The binder covers a surface rich in positive charge, with lysines and arginines scattered over several loops and a few exposed aromatic rings among them. It belongs to a TNase-like domain-containing protein from Alphaproteobacteria, and an antibody Fv with two chains, VH and VL, sits against it. Everything here is computed: a structure prediction model scores each interface and that score settles each outcome, with no laboratory measurement behind it.

Target sequence: MFVLPLAGIVIGGAYGWATVPPEDTISASFPICASGARTTCVVDGDTFWLDGIKYRISDIDTPEISEPKCAWERELGQRAKYRLQSLLNGGSFGLKAGLRDADKYGRKLREVYRGGRSLGAQLIDEGLAHRWLGFKQSWCG

Starting VH and VL: VH: EVQLQQSGAELARPGASVKLSCKASGYTFTDSAIQWVKQRPGQGLEWIGAIIPENGRTRYIQNFKGKATLTADKSSSTAYMQLSSLASEDSAVYYCARIGGSRSGWIIEYWGQGTSVTVSS VL: DIVMTQSPASLSMAIGEKVTIRCITSTDDEDDVNWYQQKPGEPPKLLISETDVLQPGVPSRFSSSGYGTDFVFTIENMLSEDVADYYCLQFYEDIGTFGGGTKLEIK

Predicted starting complex, target first:
Amino acid sequence: MFVLPLAGIVIGGAYGWATVPPEDTISASFPICASGARTTCVVDGDTFWLDGIKYRISDIDTPEISEPKCAWERELGQRAKYRLQSLLNGGSFGLKAGLRDADKYGRKLREVYRGGRSLGAQLIDEGLAHRWLGFKQSWCG
Amino acid sequence: EVQLQQSGAELARPGASVKLSCKASGYTFTDSAIQWVKQRPGQGLEWIGAIIPENGRTRYIQNFKGKATLTADKSSSTAYMQLSSLASEDSAVYYCARIGGSRSGWIIEYWGQGTSVTVSS
Amino acid sequence: DIVMTQSPASLSMAIGEKVTIRCITSTDDEDDVNWYQQKPGEPPKLLISETDVLQPGVPSRFSSSGYGTDFVFTIENMLSEDVADYYCLQFYEDIGTFGGGTKLEIK
Repeated sequence: MFVLPLAGIVIGGAYGWATVPPEDTISASFPICASGARTTCVVDGDTFWLDGIKYRISDIDTPEISEPKCAWERELGQRAKYRLQSLLNGGSFGLKAGLRDADKYGRKLREVYRGGRSLGAQLIDEGLAHRWLGFKQSWCG
Repeated sequence: EVQLQQSGAELARPGASVKLSCKASGYTFTDSAIQWVKQRPGQGLEWIGAIIPENGRTRYIQNFKGKATLTADKSSSTAYMQLSSLASEDSAVYYCARIGGSRSGWIIEYWGQGTSVTVSS
Repeated sequence: DIVMTQSPASLSMAIGEKVTIRCITSTDDEDDVNWYQQKPGEPPKLLISETDVLQPGVPSRFSSSGYGTDFVFTIENMLSEDVADYYCLQFYEDIGTFGGGTKLEIK
């Protein structure tokens, strides 16, 4: 039994701890990534750099920009990229880690929250992302 | 605990239709996809199709277009597969499986126990 | 739809030997492959997702790697409990495709 009153940590069941949204502690300016400067910038609708670390938004998949399978995918991918840029620039946000910290490409796997609400879910609601279900969903109907 | 309870065995005549059910419990039904898989006796796995209950989107592998129809009822957390124009080659065990999870965790897959369909004259 | 070619179709191995199963997909779209184990009378069990992510509770003697079109599944130090059928699965454009399967038996 771990009781840490000095740290202010509430020790609940593992399930309850894992559901707490992160605090909105991160604020930065996110341009679109350009060659040579990859410190803080947006790569595409589900990928961005922050302070030299590359992040993959773990709960969504957005349309591909570099190798789209159709014109509609390319169009939506561009919209998703600029929408993520706008969301990240729109105020402070938090990053929530899961049980796996990074993928095989070295990208940190995080959900992105603002005010306890997922920005990934917002992209889904706007039709700019799919919920990631263990595979890439098609954008080409 | 996540469970997928499939409907009971079906015995049908050639040309008939059957509708199989897959009732989900223990998770948020709309956060996952349900896939359907066929396995004939002594044979390998055949992927049939999937449905995403959140938006009703379905996909089928070519061999099952026109054979299988996938639906989902969000209010009962139940997925369905209708098999039409049954023939002897449709005699098999049919599985439903939940696909979901997060990249920052593990893929979460739970399989139903399977439903046996026997087509006989 | 993609074509997933799995080999070998059957394999007899002695306890302690290394098992190698290969899947080749018809498309190089950076899509991952999942690996399943199926024992008689049971539904399939996911062992490895996203090409190389072991599921919770799966022994470390199981592994997989690959990229592009070529994927390899390995069991180090085969045990009698590893006797099963094994399948790879890849999703492309929302469509899943299983490999033909490998029946693994004890020699």

Numbers run sequentially along each chain. On the target, R56, L109 and E111 lie in strands, while K69, R100, K104 and the stretch from R131 to W139 lie in loops. In the starting model, VL meets the positive charges with acids: D29 and E93 pair with K69, D32 with K104, E50 with R100. VH brings I52 and I99 to L133 and F135, and reaches R131 through E54. Each trial below changes the parent, the best design so far.

## Trial 1: VH G101E + VL D29E

Problem: G101 sits in CDR-H3 and D29 in CDR-L1. The substitutions add one acid and lengthen another. Does more acidic reach help against a basic surface?

Solution: The double variant is a poorer predicted binder, so the parent stays. VL E29 keeps the salt bridge with K69 but now also lies near the target's acidic E67. VH E101 gains only marginal contact around W132, while VH R103 loses its packing on R56 and a backbone hydrogen bond with S58. The shifted pose probably costs more than the extra charge returns, though the two substitutions cannot be separated.

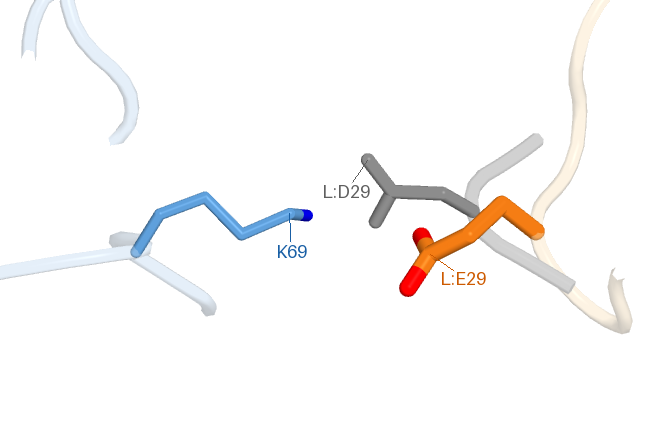
VL D29E beside target K69, with the old side chain in gray, the new one in orange and the target residue in blue. Each close-up shows one of several predicted models, with close polar atoms joined by dashes; the text counts only contacts that most of the models share.

## Trial 2: VL D29F

Problem: The same CDR-L1 position now trades its charge for an aromatic ring. How much does the design depend on that acid?

Solution: Hardly at all, it seems: the variant is an equal predicted binder, and the parent is kept. D29 had a salt bridge with K69, whereas F29 has no steady contact with the target. Elsewhere, VH A33 and VL D94 now pack on F135, which may offset the lost charge pair.

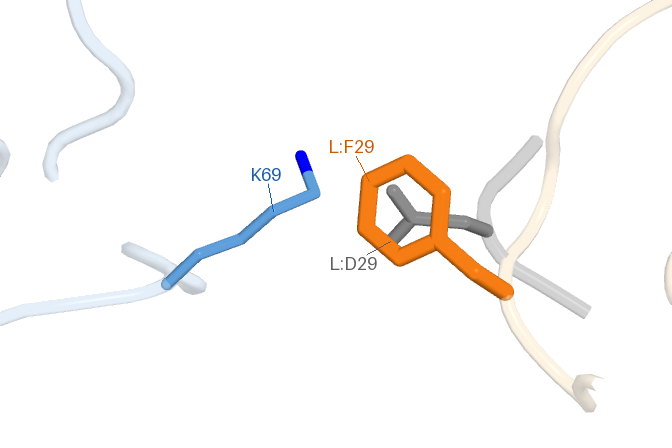
VL D29F beside target K69.

## Trial 3: VH S104Q + VL E93W

Problem: S104 is a small polar residue in CDR-H3; E93 is an acid in CDR-L3. Can a longer amide and a large ring take their places?

Solution: They can, without gain. This is a comparable predicted binder, and the parent does not change. S104 had hydrogen-bonded to S58 and packed on L109; Q104 packs on S58 and D59 and bonds to the backbone of W132. W93 gives up the salt bridge with K69 but packs on K69, K136 and Q137. New contacts appear to balance lost ones, including three polar links from VH R103.

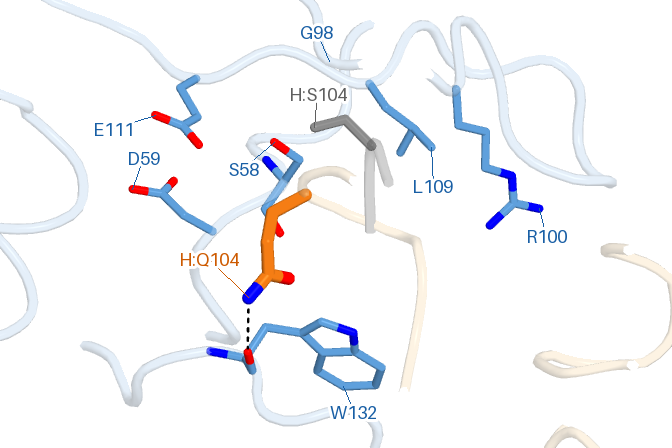
VH S104Q among target S58, D59, G98, R100, L109, E111 and W132.

## Trial 4: VH G100P

Problem: G100, in CDR-H3, is the most flexible kind of residue, and proline is the most rigid. What happens when one replaces the other?

Solution: The variant is a far better predicted binder and becomes the parent. The residue itself explains little, since both G100 and P100 only graze the target near L133. The changes lie elsewhere: VH D31 forms a salt bridge with R131, the backbone of T30 bonds to R131, and A33 packs on F135. VH R103 loses its salt bridge with D61 and its backbone bonds to S58 and R100. One inference is that the stiffer loop favors this new arrangement.

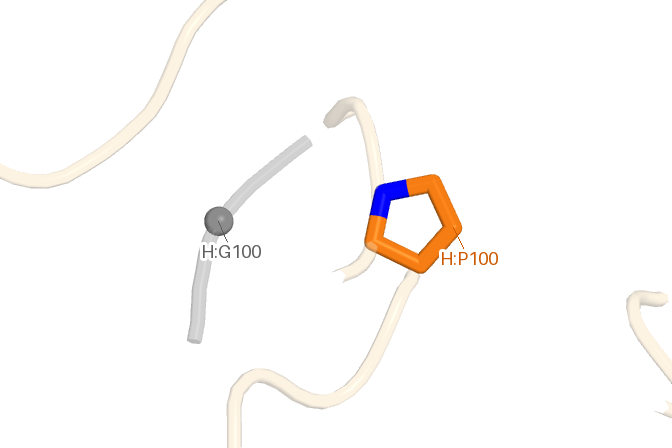
VH G100P, with the old binder laid onto the new pose and no target residue close enough to be drawn.

## Trial 5: VL D94E

Problem: Aspartate and glutamate carry the same charge and differ by one carbon. Does that length matter at D94, in CDR-L3?

Solution: It does here, because E94 makes a poorer predicted binder and the parent stands. D94 packs on F135, Q137 and S138, shares a backbone hydrogen bond with K136, and bonds through its side chain to the backbone of S138. E94 keeps that last bond and the contacts with F135 and Q137, but loses the others. The longer side chain probably fits this crowded spot less well.

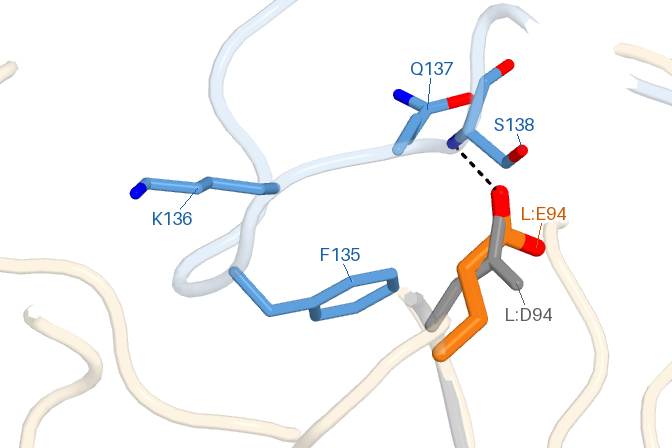
VL D94E among target F135, K136, Q137 and S138.

## Trial 6: VH E54R + VH G101S

Problem: E54, in CDR-H2, faces the target's R131, and the substitution reverses its charge. In CDR-H3, G101 gains a small hydroxyl. What should the pair do?

Solution: Together they give a better predicted binder, and both enter the parent. E54 had a salt bridge with R131. R54 sits near that like charge yet packs on R131, and the links from VH T30 and D31 to R131 disappear. S101, for its part, hydrogen-bonds to W132. That new bond may help, but the contacts do not show which substitution matters, or why losing the charge pairs is tolerated.

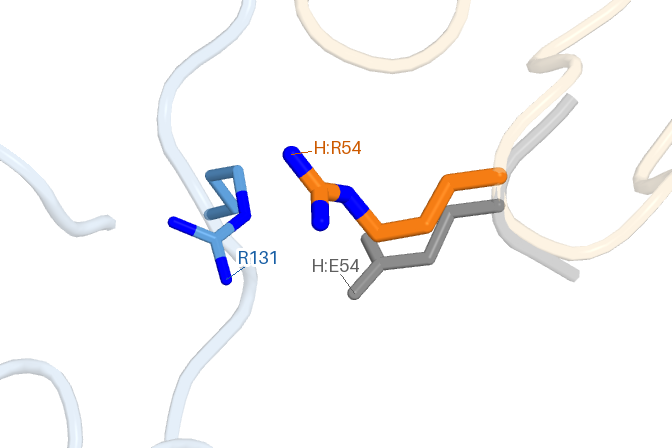
VH E54R beside target R131.

## Trial 7: VH S101L + VH R103K

Problem: Both residues lie in CDR-H3. Leucine swaps polarity for bulk at 101, and lysine keeps the positive charge at 103. Is that enough?

Solution: No, this is a far poorer predicted binder, and the parent remains. S101 had a hydrogen bond to W132, which L101, lacking a polar side chain, cannot supply; it only brushes the target. K103 still packs on L109 and W132 but exchanges S58 for R56. VH A33 also leaves F135. The lost polar contact is a likely part of the cost, with the share of each substitution unknown.

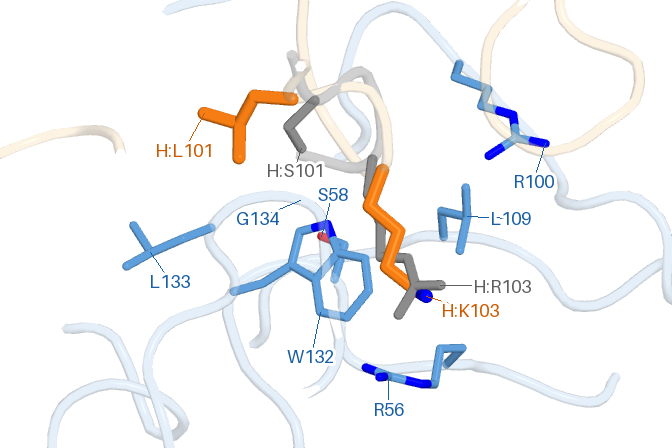
VH S101L and R103K among target R56, S58, R100, L109, W132, L133 and G134.

## Trial 8: VH S104P + VH I108K

Problem: S104 and I108 are near the two ends of the latter half of CDR-H3. One substitution brings in a rigid proline, the other a positive charge. Do they suit the target?

Solution: The pair is a better predicted binder, and the parent takes up both. P104 packs on S58, D59 and E111 just as S104 did, and neither I108 nor K108 steadily touches the target. VH S102 gains a hydrogen bond to R100, while VL E50 loses one to W132. These contacts do not really account for the improvement, nor do they assign it to either substitution.

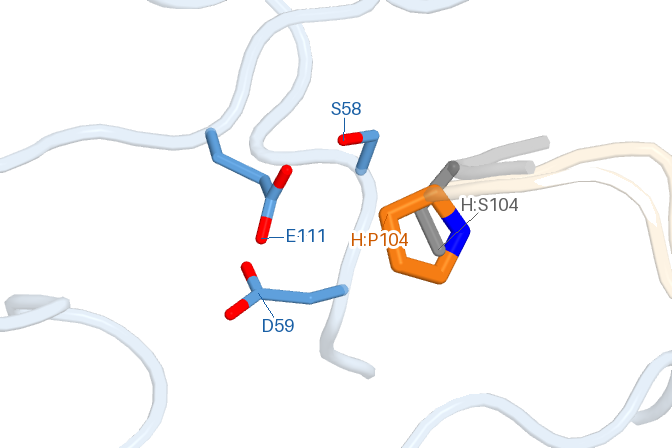
VH S104P beside target S58, D59 and E111.

## Trial 9: VH S102T

Problem: S102, in CDR-H3, becomes threonine, which keeps the hydroxyl and adds a methyl group. Is there a use for the extra bulk?

Solution: Apparently not, as the variant is a similar predicted binder and the parent is retained. S102 both hydrogen-bonds to R100 and packs on it; T102 keeps only the bond. Preserving the polar contact probably explains why so little changes.

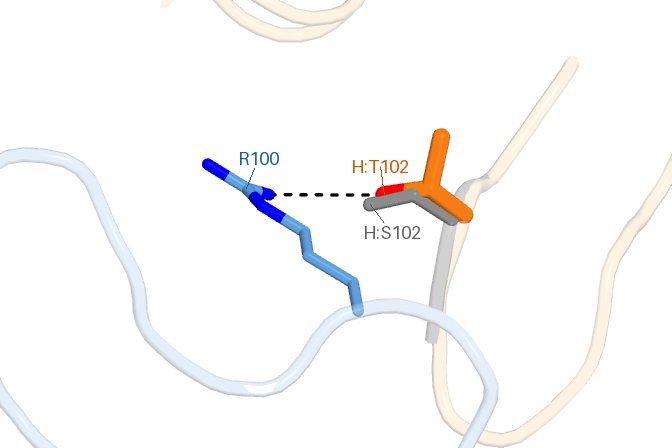
VH S102T beside target R100.

## Trial 10: VL Y92W

Problem: Y92, in CDR-L3, gives way to a larger aromatic ring. Does size pay here?

Solution: W92 leaves the design an equivalent predicted binder, and the parent is unchanged. Both rings pack on K69, the only contact listed for either, so one flat aromatic face seems as good as the other against this lysine.

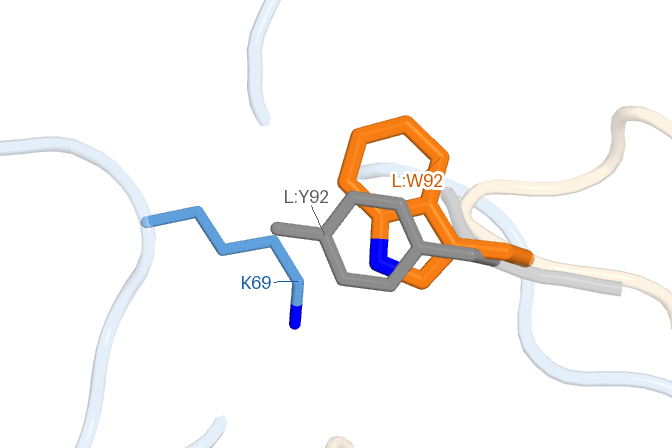
VL Y92W beside target K69.

## Trial 11: VH S32M + VH R59Q

Problem: S32 is in CDR-H1 and R59 in CDR-H2. One becomes larger and greasier, the other loses its charge. Can such peripheral positions matter?

Solution: They seem to, since this is a far poorer predicted binder and the parent holds. S32 only grazed L133 and R59 only grazed S138; M32 and Q59 have no steady contact. The clearer losses are in CDR-H3, where S101 drops its bond to W132, S102 its bond to R100, and P104 its packing on S58. An indirect effect on that loop is plausible, but its route is not visible.

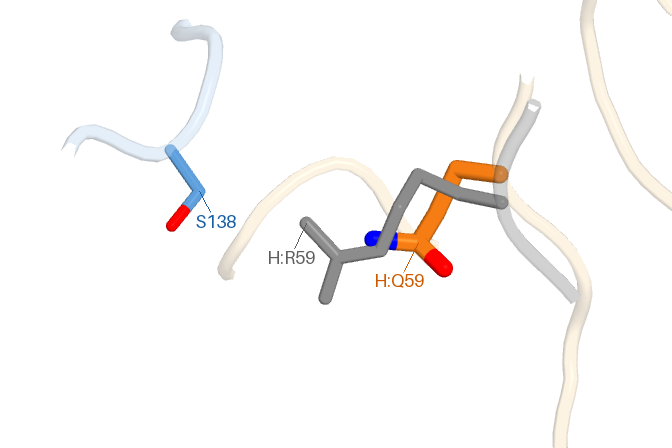
VH R59Q beside target S138.

## Trial 12: VH R54G + VH I99M

Problem: R54 loses its whole side chain, and I99, in CDR-H3, becomes a more flexible hydrophobic residue. What does the interface notice?

Solution: The result is a poorer predicted binder, so the parent stays. R54 packs on R131, and G54 touches nothing steadily. M99 still packs on F135, as I99 does. The missing contact at 54 is the visible loss, although a contribution from 99 cannot be excluded.

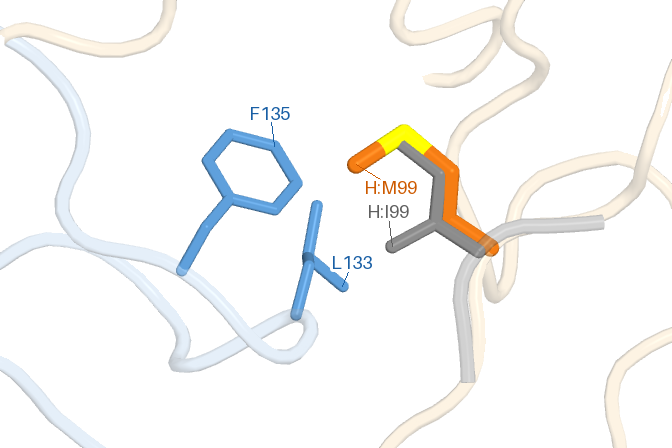
VH I99M beside target L133 and F135.

## Trial 13: VH R54E + VH P104T

Problem: An acid returns to 54, opposite R131, and threonine replaces proline at 104. Should restoring opposite charges help?

Solution: Not in this combination, which is a poorer predicted binder; the parent is kept. E54 regains the salt bridge with R131, and VH D31 pairs with R131 too. T104 keeps the packing on S58, D59 and E111, but VH S102 loses its hydrogen bond to R100. Charge pairing with R131 is evidently not sufficient, and the two substitutions remain entangled.

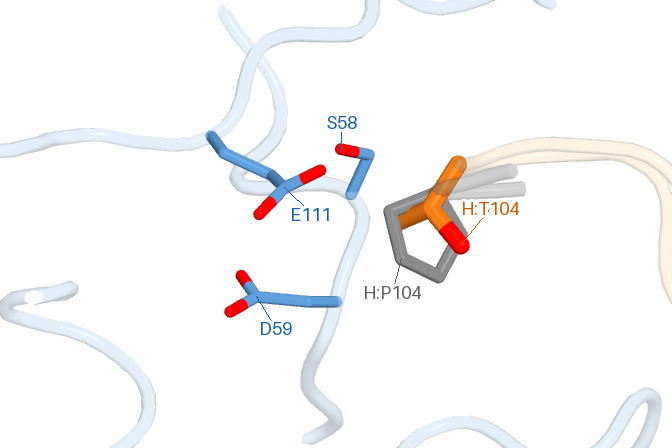
VH P104T beside target S58, D59 and E111.

## Trial 14: VH I99W + VH R103V

Problem: Two CDR-H3 contacts change character: isoleucine becomes a large ring, and arginine becomes a short, uncharged residue. Can the loop absorb both?

Solution: The pair is a far poorer predicted binder, and the parent survives. I99 packs on F135, while R103 packs on S58, L109 and W132. For W99 and V103 the model is too unsure of the binding pose for contacts to be read. Valine's smaller size and missing charge could well forfeit what R103 offers, but that is conjecture.

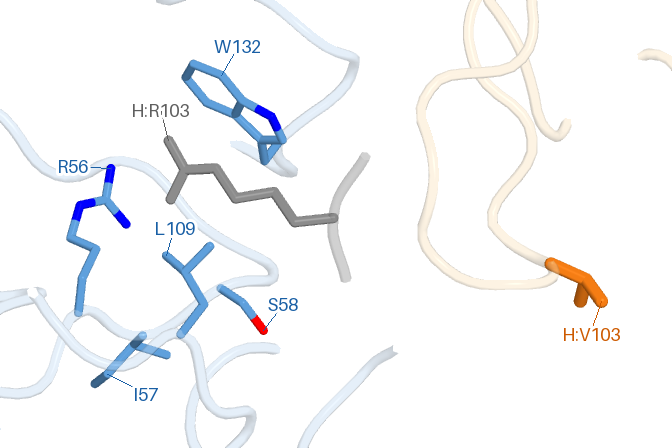
VH R103V, laid onto the earlier design's pose, near target R56, I57, S58, L109 and W132.

## Trial 15: VH S101T + VL D52P

Problem: S101 keeps its hydroxyl as threonine, while D52, in CDR-L2, loses its charge as proline. Do the two balance?

Solution: Roughly, for the variant is a predicted binder on a par with the parent, which is not replaced. T101 keeps the hydrogen bond to W132 and adds packing on L133. P52 loses the salt bridge with R100, and VL T51 no longer packs on K104. The gain at 101 may offset the loss at 52.

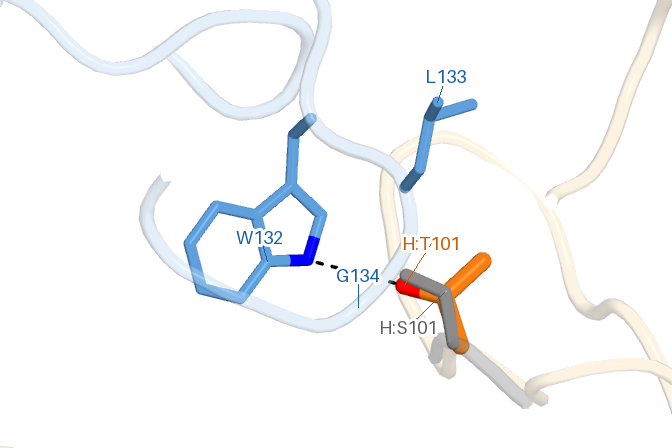
VH S101T beside target W132, L133 and G134.

## The final design

The best design is the parent from trial 8, carrying G100P, E54R, G101S, S104P and I108K, all in VH. It is a far better predicted binder than the start.

Final VH and VL: VH: EVQLQQSGAELARPGASVKLSCKASGYTFTDSAIQWVKQRPGQGLEWIGAIIPRNGRTRYIQNFKGKATLTADKSSSTAYMQLSSLASEDSAVYYCARIPSSRPGWIKEYWGQGTSVTVSS VL: DIVMTQSPASLSMAIGEKVTIRCITSTDDEDDVNWYQQKPGEPPKLLISETDVLQPGVPSRFSSSGYGTDFVFTIENMLSEDVADYYCLQFYEDIGTFGGGTKLEIK

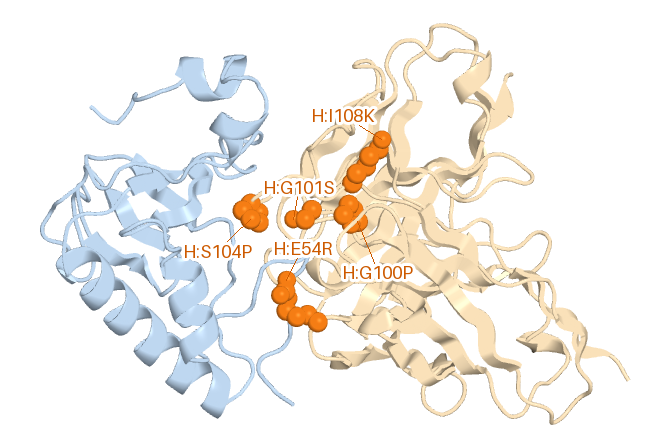
The whole final complex, with the target in pale blue, the binder in pale orange and the side chains that differ from the start as orange spheres.

## What this target wants from a binder

The predictions favor a CDR-H3 that carries much of the interface. Proline at VH 100 has the clearest support, because it was tried alone. At 101, a small hydroxyl residue suits W132: serine and threonine both keep the bond, while the variants with glutamate or leucine do worse, each alongside another change. At 102, serine or threonine serves R100. Isoleucine at 99 and arginine at 103 are best left alone, though every test of them was a paired one. Proline at 104 is favored with similar caution.

At VH 54, arginine is in the best design, and the combinations containing glycine or glutamate fall behind, even though glutamate pairs with R131. An obvious charge match is therefore no guarantee.

On VL, acids suit the lysines and arginines, but single salt bridges look replaceable: D29, E93 and D52 can each change without a net loss, the last two only as tested with a partner. D94 is stricter, and even glutamate is disfavored. An aromatic residue at 92 suits K69. What to avoid is bulk or lost polarity where CDR-H3 meets W132, and casual changes at VH 32 and 59, whose joint replacement is costly for reasons the contacts only partly reveal.